Biochemist: The target is a WG repeat-containing protein from Nostoc sp., with this sequence: MIDHKYGYINHRQKFIIPPYFDMARNFSHGLAAVNVSGQVSLFFGIIGGKWGYINKRGEWAIVPKFDEAGSFFNGVARVEVSGRKYYINDRGESIL

The starting minibinder is: SIGYVTFTKDMKGEIINRKELSDGKYHLKLIVKDKNGKESVKEIIVEAIYNEKEDINLVKQIQ

The predicted pose of the binder on its target:
């Protein structure tokens, strides 16, 4: 089935992250913001995906939990949970 | 440009006939091996954007 998913190719390391993600941003600071689909909920309709961050090996650095997620810039990324926008470090910890 | 990638069930792949991926559309041949050793081939077409700073391509499956 063709589903228009996103992935990554690292040809120098001969590694591929198969097109698994519903949305994806380019890598920055060694991490990429990616979206995995939510589930259909009878109470809330279709719940959009959650964003998390992966490293270049396709492993979760920050598990999916954000409603929106920006790319890292200078070690900081802007994210959103339930309408609240804030900044995180590369471990997913809030930066005030 | 068109390239081929071998792919195992552990999700590792390899670009078989490329020196470098630039922007463009690529035909990928993914080879998946099940527990019985039986190989399956899946061919997909992706659109790739090369990120020079991170040396990685973002790809979108388009077929």
């Amino acid at each position: 089935m063709i589903d228009h998913k996103y992935g990554y190719i690292n040809h120098r390391q001969k590694f591929i992250i198969p097109p698994y993600f519903d949305m994806a941003r380019n890598f920055s600071h060694g991490l990429a913001a990616v979206n995995v689909s939510g589930q259909v909920s009878l109470f809330f309709g279709i719940i959009g995906g959650k964003w998390g961050y992966i490293n270049k090996r396709g492993e979760w650095a920050i598990v999916p939990k954000f409603d929106e997620a920006g790319s890292f810039f200078n070690g900081v990324a802007r994210v959103e949970v339930s309408g609240r926008k804030y900044y995180i470090n590369d471990r997913g910890e809030s930066i005030l | 440009s068109i390239g081929y990638v071998t792919f195992t069930k552990d999700m590792k792949g390899e670009i078989i006939n490329r020196k470098e991926l630039s922007d463009g559309k690529y035909h990928l041949k993914l080879i998946v091996k099940d527990k019985n050793g039986k190989e399956s081939v899946k061919e997909i077409i992706v659109e790739a954007i090369y990120n020079e700073k991170e040396d990685i391509n973002l790809v979108k499956q388009i077929q």

Structural biologist: All the structures and binding effects here are computed, and would need confirming by experiment.

Biochemist: The binder's loop residue Glu54 touches the target's Phe27 and Ser28, hydrogen-bonds to the backbone at His29 and Lys56, and forms a salt bridge with Lys56. Say whether Glu54 to Ile raises binding.

Structural biologist: It doesn't; predicted binding falls sharply, and the mutant has no reliable placement. Isoleucine offers neither charge nor side-chain hydrogen bonds, which this polar spot probably needs.

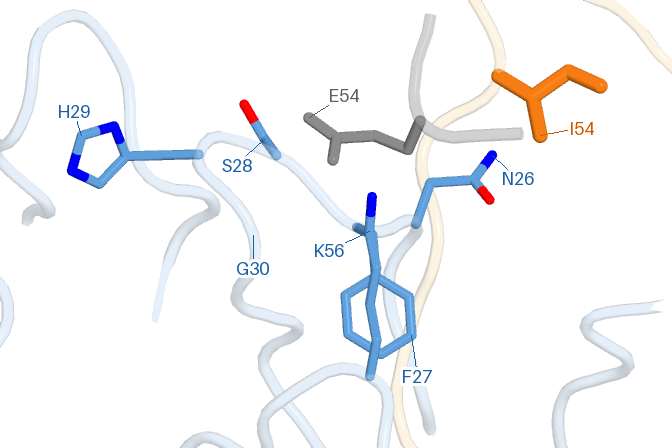
Glu54 to Ile, overlaid on the parent's pose near target Phe27, His29 and Lys56, with the old side chain gray, the new one orange and target residues blue. Dashes in these pictures mark polar contacts in a single prediction; the description keeps to bonds found in a majority of the models.

Biochemist: In the binder, Gly13 has no steady contact, while Gln61 in strand 4 bonds through its backbone to target His4 and Lys5 and touches Pro19. What's the verdict on Gly13 to Ile with Gln61 to His?

Structural biologist: Unfavourable, with weaker predicted binding. Ile13 reaches target Pro18 and His61 adds target Ile2, but the binder shifts and Glu54 leaves the target's Phe27 and Ser28. That may outweigh the gains, though neither edit can be singled out.

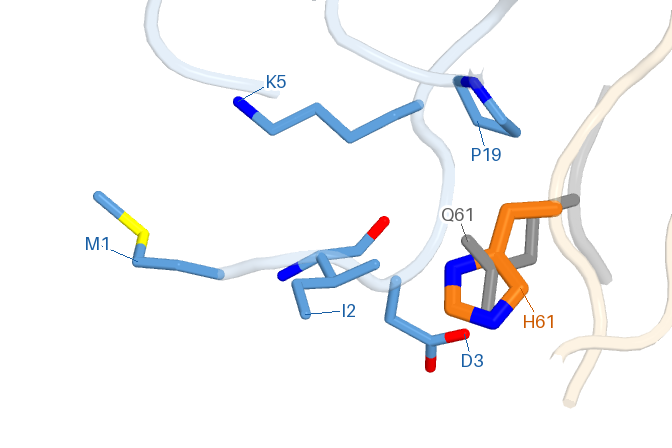
Gln61 to His, with target Ile2, Lys5 and Pro19.

Biochemist: Statement: Glu54 to His with Gln61 to Leu, replacing the salt-bridging residue and the one against target Pro19, would impair recognition. True?

Structural biologist: True, predicted recognition is severely impaired, with no trustworthy arrangement. Losing the carboxylate could be enough to explain it, but Leu61's share is unknown.

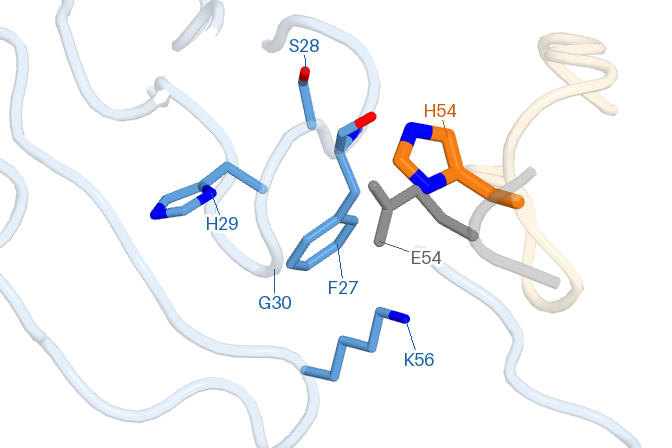
Glu54 to His, overlaid on the parent's pose near target Phe27, His29 and Lys56.

Biochemist: The binder's Lys42, in strand 3, has no lasting target contact. How does Lys42 to Ile change affinity?

Structural biologist: The prediction is that it lowers it, leaving the docking uncertain. The contacts don't explain why.

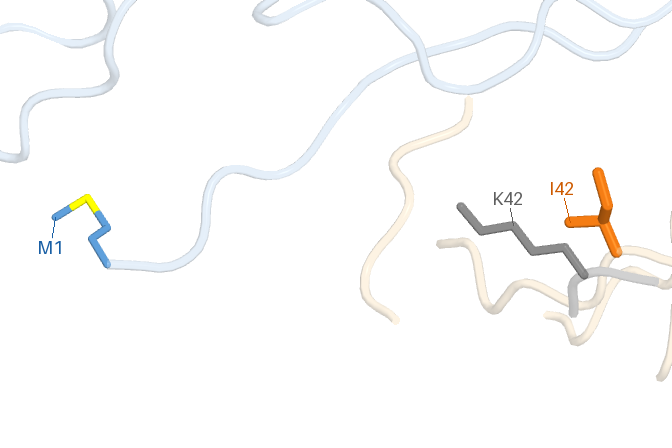
Lys42 to Ile, with target Met1.

Biochemist: Leu58, in the binder's strand 4, rests against target Tyr6, Tyr8 and Asn26. What's the binding outcome of Leu58 to Val?

Structural biologist: A large predicted reduction, and no dependable complex. Valine is also hydrophobic, but is probably too short to fill the space beside those rings.

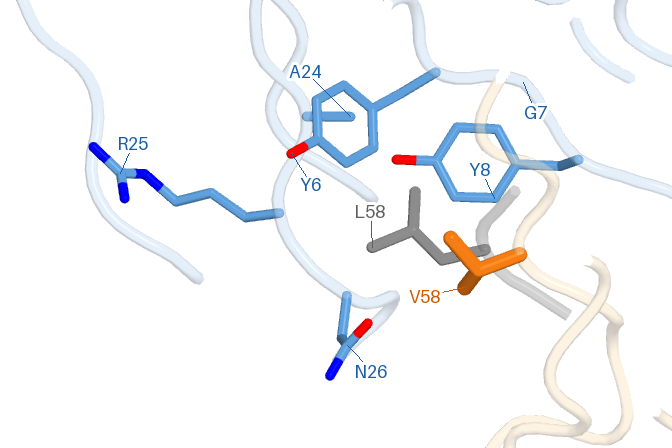
Leu58 to Val, with target Tyr6, Tyr8 and Asn26.

Biochemist: The binder's Glu20, in strand 1, touches target His11, and Glu54 pairs with target Lys56. Assume Glu20 to His and Glu54 to Leu are introduced. Is binding predicted to drop?

Structural biologist: Yes, steeply, with no convincing fit. Leucine cannot make glutamate's polar bonds, a likely cause, although His20 may contribute.

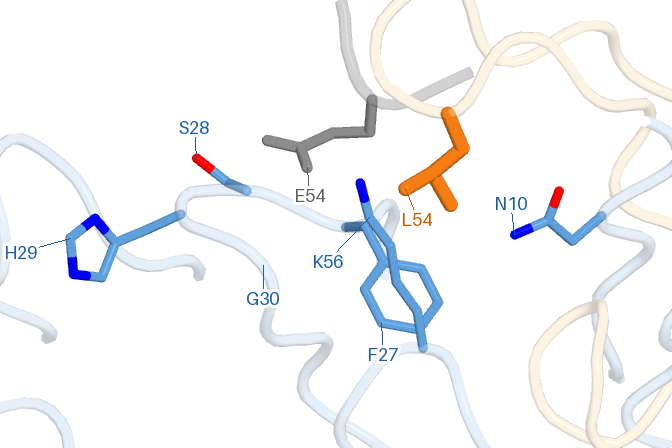
Glu54 to Leu, overlaid on the parent's pose near target Phe27, His29 and Lys56.

Biochemist: Lys60, in the binder's strand 4, lies against target His4 and Tyr6. Say whether Lys60 to Met raises binding.

Structural biologist: It doesn't; modelled binding is lower and the placement doubtful. Methionine keeps a long chain, so the missing positive charge may matter, perhaps for interacting with aromatic rings.

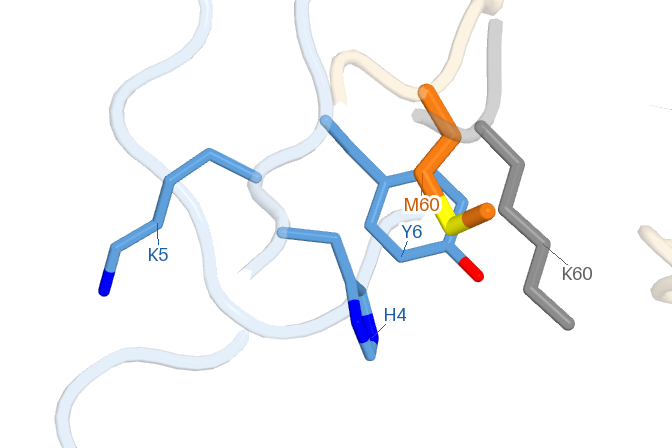
Lys60 to Met, with target His4, Lys5 and Tyr6.

Biochemist: What's the verdict on Glu54 to Phe, putting a ring in the loop that meets target Phe27 and Lys56?

Structural biologist: Very unfavourable: predicted binding is much weaker, without a credible pose. An aromatic ring seems no substitute for the salt bridge and hydrogen bonds.

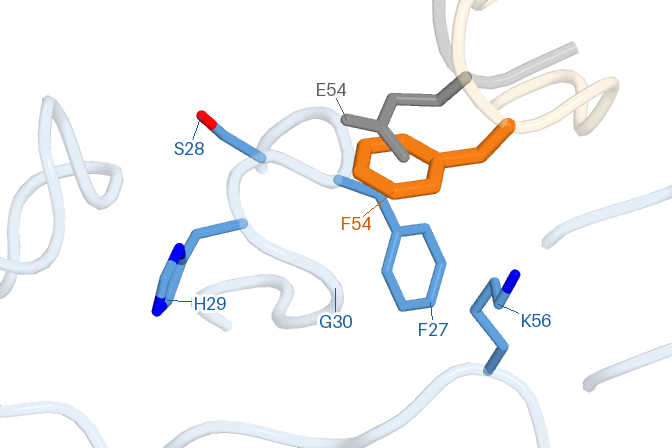
Glu54 to Phe, with target Phe27, His29 and Lys56.

Biochemist: Statement: Glu20 to Asp, beside target His11, with Lys60 to Glu, beside target His4 and Tyr6, would impair recognition. True?

Structural biologist: True, and strongly so in the prediction, which cannot settle on a complex. Reversing the charge at binder position 60 fits the methionine result, but the shorter Asp20 could also cost something.

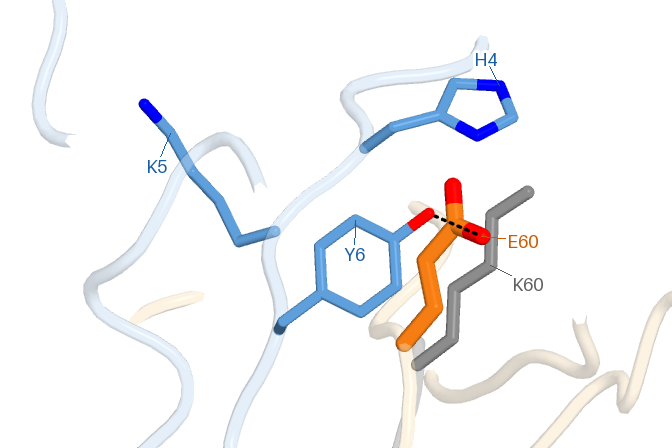
Lys60 to Glu, with target His4, Lys5 and Tyr6.

Biochemist: Asn57, in the binder's strand 4, pairs backbone to backbone with target Ile9. How does Asn57 to Tyr change affinity?

Structural biologist: It is expected to raise it greatly, and this mutant becomes the parent. Tyr57 keeps the backbone bond and now packs against Ile9. The binder shifts, bringing its Phe7 to target Pro19 and its Lys9 to target Tyr20 and the Gly58 backbone. Tyrosine suits strands and can cover hydrophobic surface, which probably steadies the pairing.

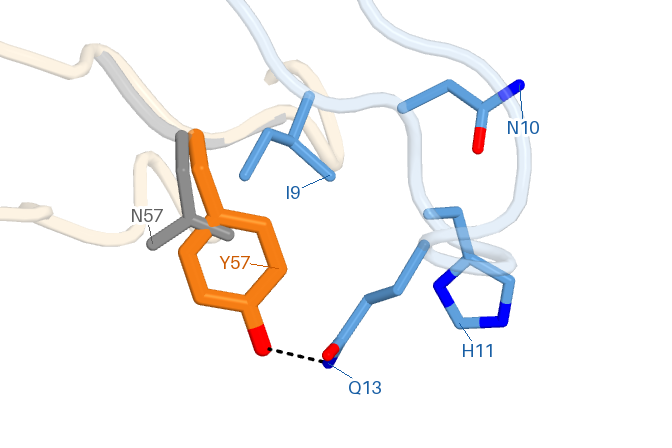
Asn57 to Tyr, with target Ile9, Asn10 and His11.

Biochemist: The binder's Ile49, in strand 3, makes no steady contact. What's the binding outcome of Ile49 to Glu?

Structural biologist: No meaningful predicted shift, so the parent stays. Glu49 hydrogen-bonds to target Asn26, but may give up comparable bonds to water in doing so.

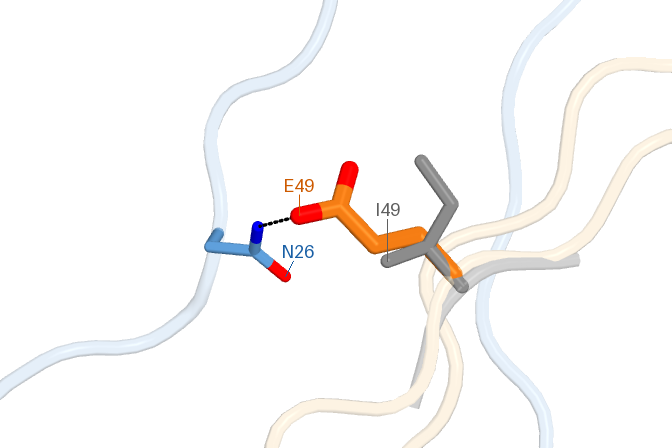
Ile49 to Glu, with target Asn26.

Biochemist: Asp23, in a binder loop, also lacks a regular partner on the target. Assume Asp23 to Glu is introduced. Is binding predicted to drop?

Structural biologist: Yes, by a lot. Glu23 makes no steady contact either, yet the binder moves. Its Leu28 meets target Phe15, while its Phe7 and Lys9 lose their recently gained contacts. The effect looks indirect, perhaps through loop shape.

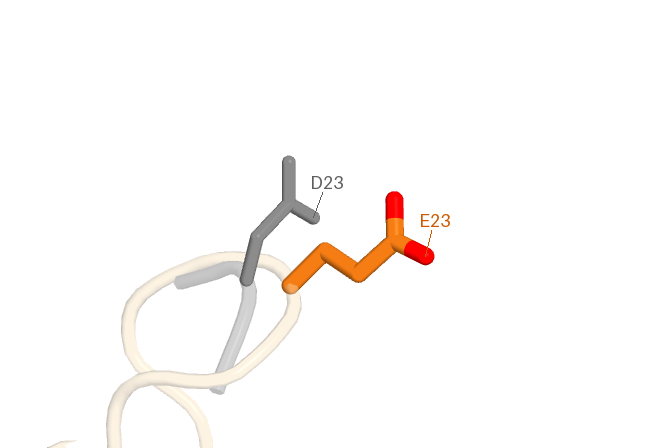
Asp23 to Glu, with no target residue close enough to draw.

Biochemist: In this parent, loop residue Gly13 bonds to the backbone of target Ile16, and Asn17 in strand 1 has no steady contact. Say whether Gly13 to Pro with Asn17 to Ser raises binding.

Structural biologist: It does in the prediction, and both edits carry into the new parent. Pro13 sits against target Phe15 and Pro18, the binder's Lys12 takes over bonding to Ile16, and its Ile15 also reaches Phe15. Ser17 gains no lasting contact. Proline may stiffen the loop while adding nonpolar surface, but the two edits aren't separated.

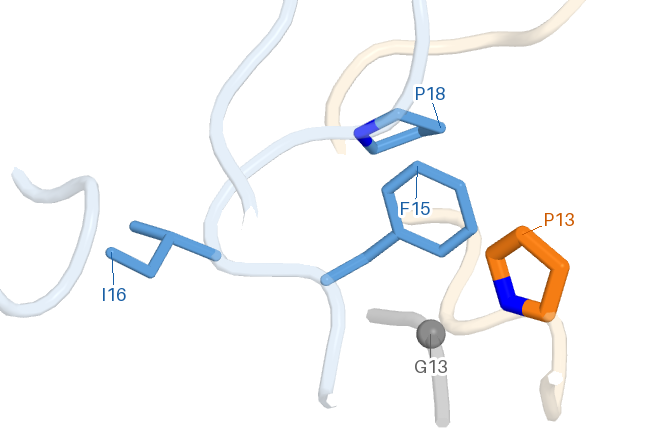
Gly13 to Pro, with target Phe15, Ile16 and Pro18.

Biochemist: The binder's Ser1 grazes target Ile2, and Val59 in strand 4 pairs with target Gly7 and touches Ile9. What's the verdict on Ser1 to Met with Val59 to Gln?

Structural biologist: Unfavourable, with weaker computed binding. Met1 packs against target Ile2, and Gln59 keeps the pairing and adds bonds to the target backbone at Tyr8 and Ile17. However, the binder's Pro13 leaves Phe15 and its Lys12 releases Ile16. A polar side chain may suit this hydrophobic patch poorly, though Met1 could share the blame.

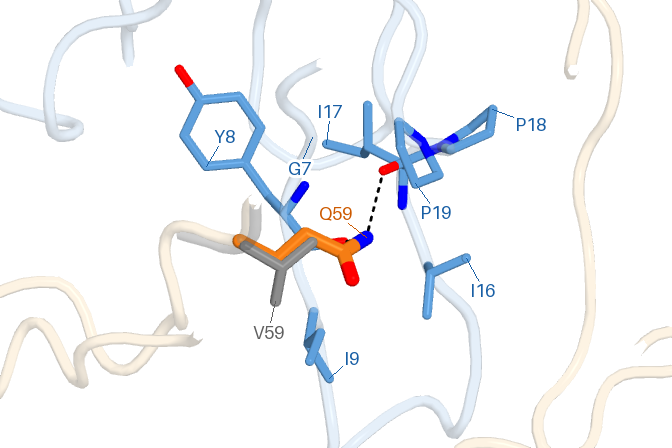
Val59 to Gln, with target Gly7, Tyr8, Ile9 and Ile17.

Biochemist: The binder's Pro13 touches target Phe15 and Pro18, and its Ile56 nestles among target Tyr8, Ile16, Phe27 and Lys56. Statement: Pro13 to Ile with Ile56 to Tyr would impair recognition. True?

Structural biologist: True, predicted recognition is impaired. Ile13 keeps proline's partners. Tyr56 hydrogen-bonds to target Asn26 and the Phe27 backbone but leaves Ile16 and Lys56, and the binder's Lys12 and Asn51 lose their bonds. The bulkier ring, a looser loop, or both may be responsible.

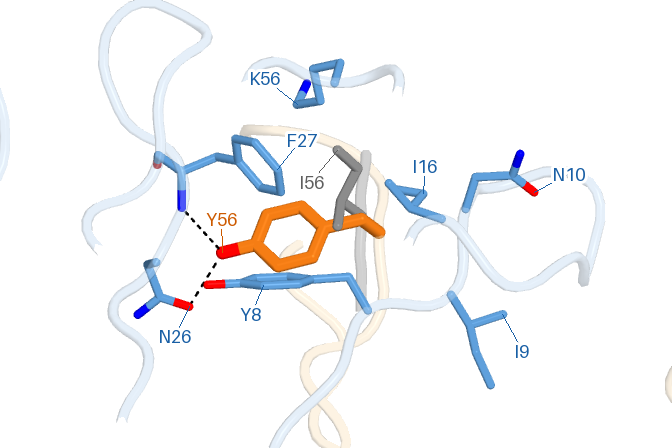
Ile56 to Tyr, with target Tyr8, Ile16, Asn26 and Phe27.

Biochemist: Asn51, in the binder's strand 3, hydrogen-bonds to the backbone of target Phe27. How does Asn51 to Lys change affinity?

Structural biologist: It is predicted to lower it. Lys51 finds no steady partner, and despite new contacts elsewhere, the binder's Glu54 slips from target Phe27, Ser28 and His29. The short amide probably helps position that loop.

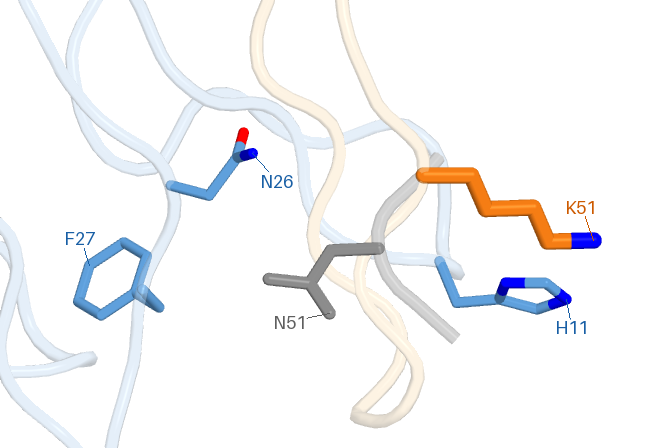
Asn51 to Lys, with target Asn26 and Phe27.

Biochemist: In a binder loop, Thr8 brushes target Pro18 and Tyr20, while Lys9 touches target Ile17, Tyr20 and Trp60 and bonds to the Gly58 backbone. What's the binding outcome of Thr8 to Phe with Lys9 to Gly?

Structural biologist: A large modelled reduction. Phe8 covers target Ile17, Pro18 and Tyr20, but Gly9 holds nothing, and the binder's Tyr4 and Phe7 lose contacts. Removing lysine's long chain and amine is a plausible cause, though Phe8 may also disturb the loop.

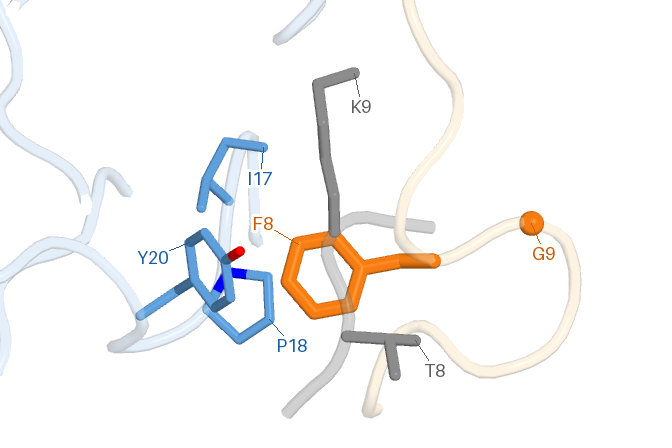
Thr8 to Phe and Lys9 to Gly, with the old binder overlaid on the new pose near target Ile17, Pro18 and Tyr20.

Biochemist: Arg18, in the binder's strand 1, hydrogen-bonds to target Gln13. Assume Arg18 to Lys is introduced. Is binding predicted to drop?

Structural biologist: No, it's predicted to stay about level, and the parent is kept. Lys18 only skims Gln13, suggesting that the bond contributes little.

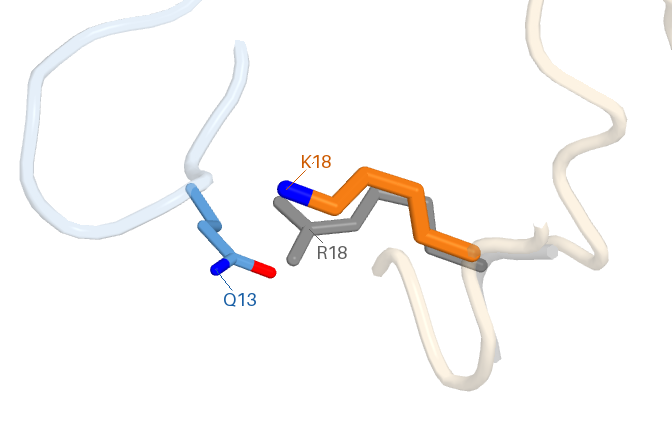
Arg18 to Lys, with target Gln13.

Biochemist: Which design is best overall?

Structural biologist: The one carrying Asn57 to Tyr, Gly13 to Pro and Asn17 to Ser. It is predicted to bind far better than the start, with a confidently modelled interface: SIGYVTFTKDMKPEIISRKELSDGKYHLKLIVKDKNGKESVKEIIVEAIYNEKEDIYLVKQIQ

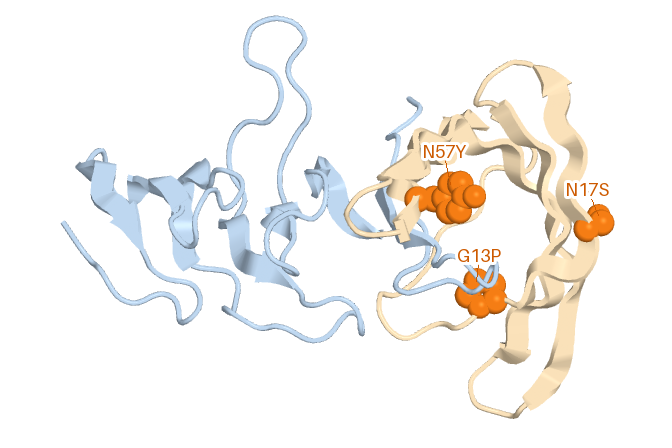
The whole final complex, with the target pale blue, the binder pale orange and the side chains that differ from the start as orange spheres.

Biochemist: What does this target want from a binder?

Structural biologist: The predictions favor a binder strand pairing with the target's backbone at Lys5, Gly7 and Ile9. Along that strand they favor Tyr57 over target Ile9, leucine's reach at 58, and positively charged Lys60. Compact, hydrophobic Ile56 and Val59 also look preferable, though these were only changed in pairs of edits. Next to the strand, they favor the binder's acidic Glu54 against target Lys56, supported by the short amide of Asn51.

With less certainty, they favor the binder's long Lys9 beside target Tyr20 and Trp60, and its Pro13 against target Phe15 and Pro18. Binder positions 18 and 49 tolerate the substitutions tried.

They argue against hydrophobic replacements for Glu54, shortening Leu58, removing Lys60's charge, and adding hydrogen bonds at the expense of existing contacts. Even the binder's Asp23 and Lys42, with no steady target contact, cannot be assumed free to change.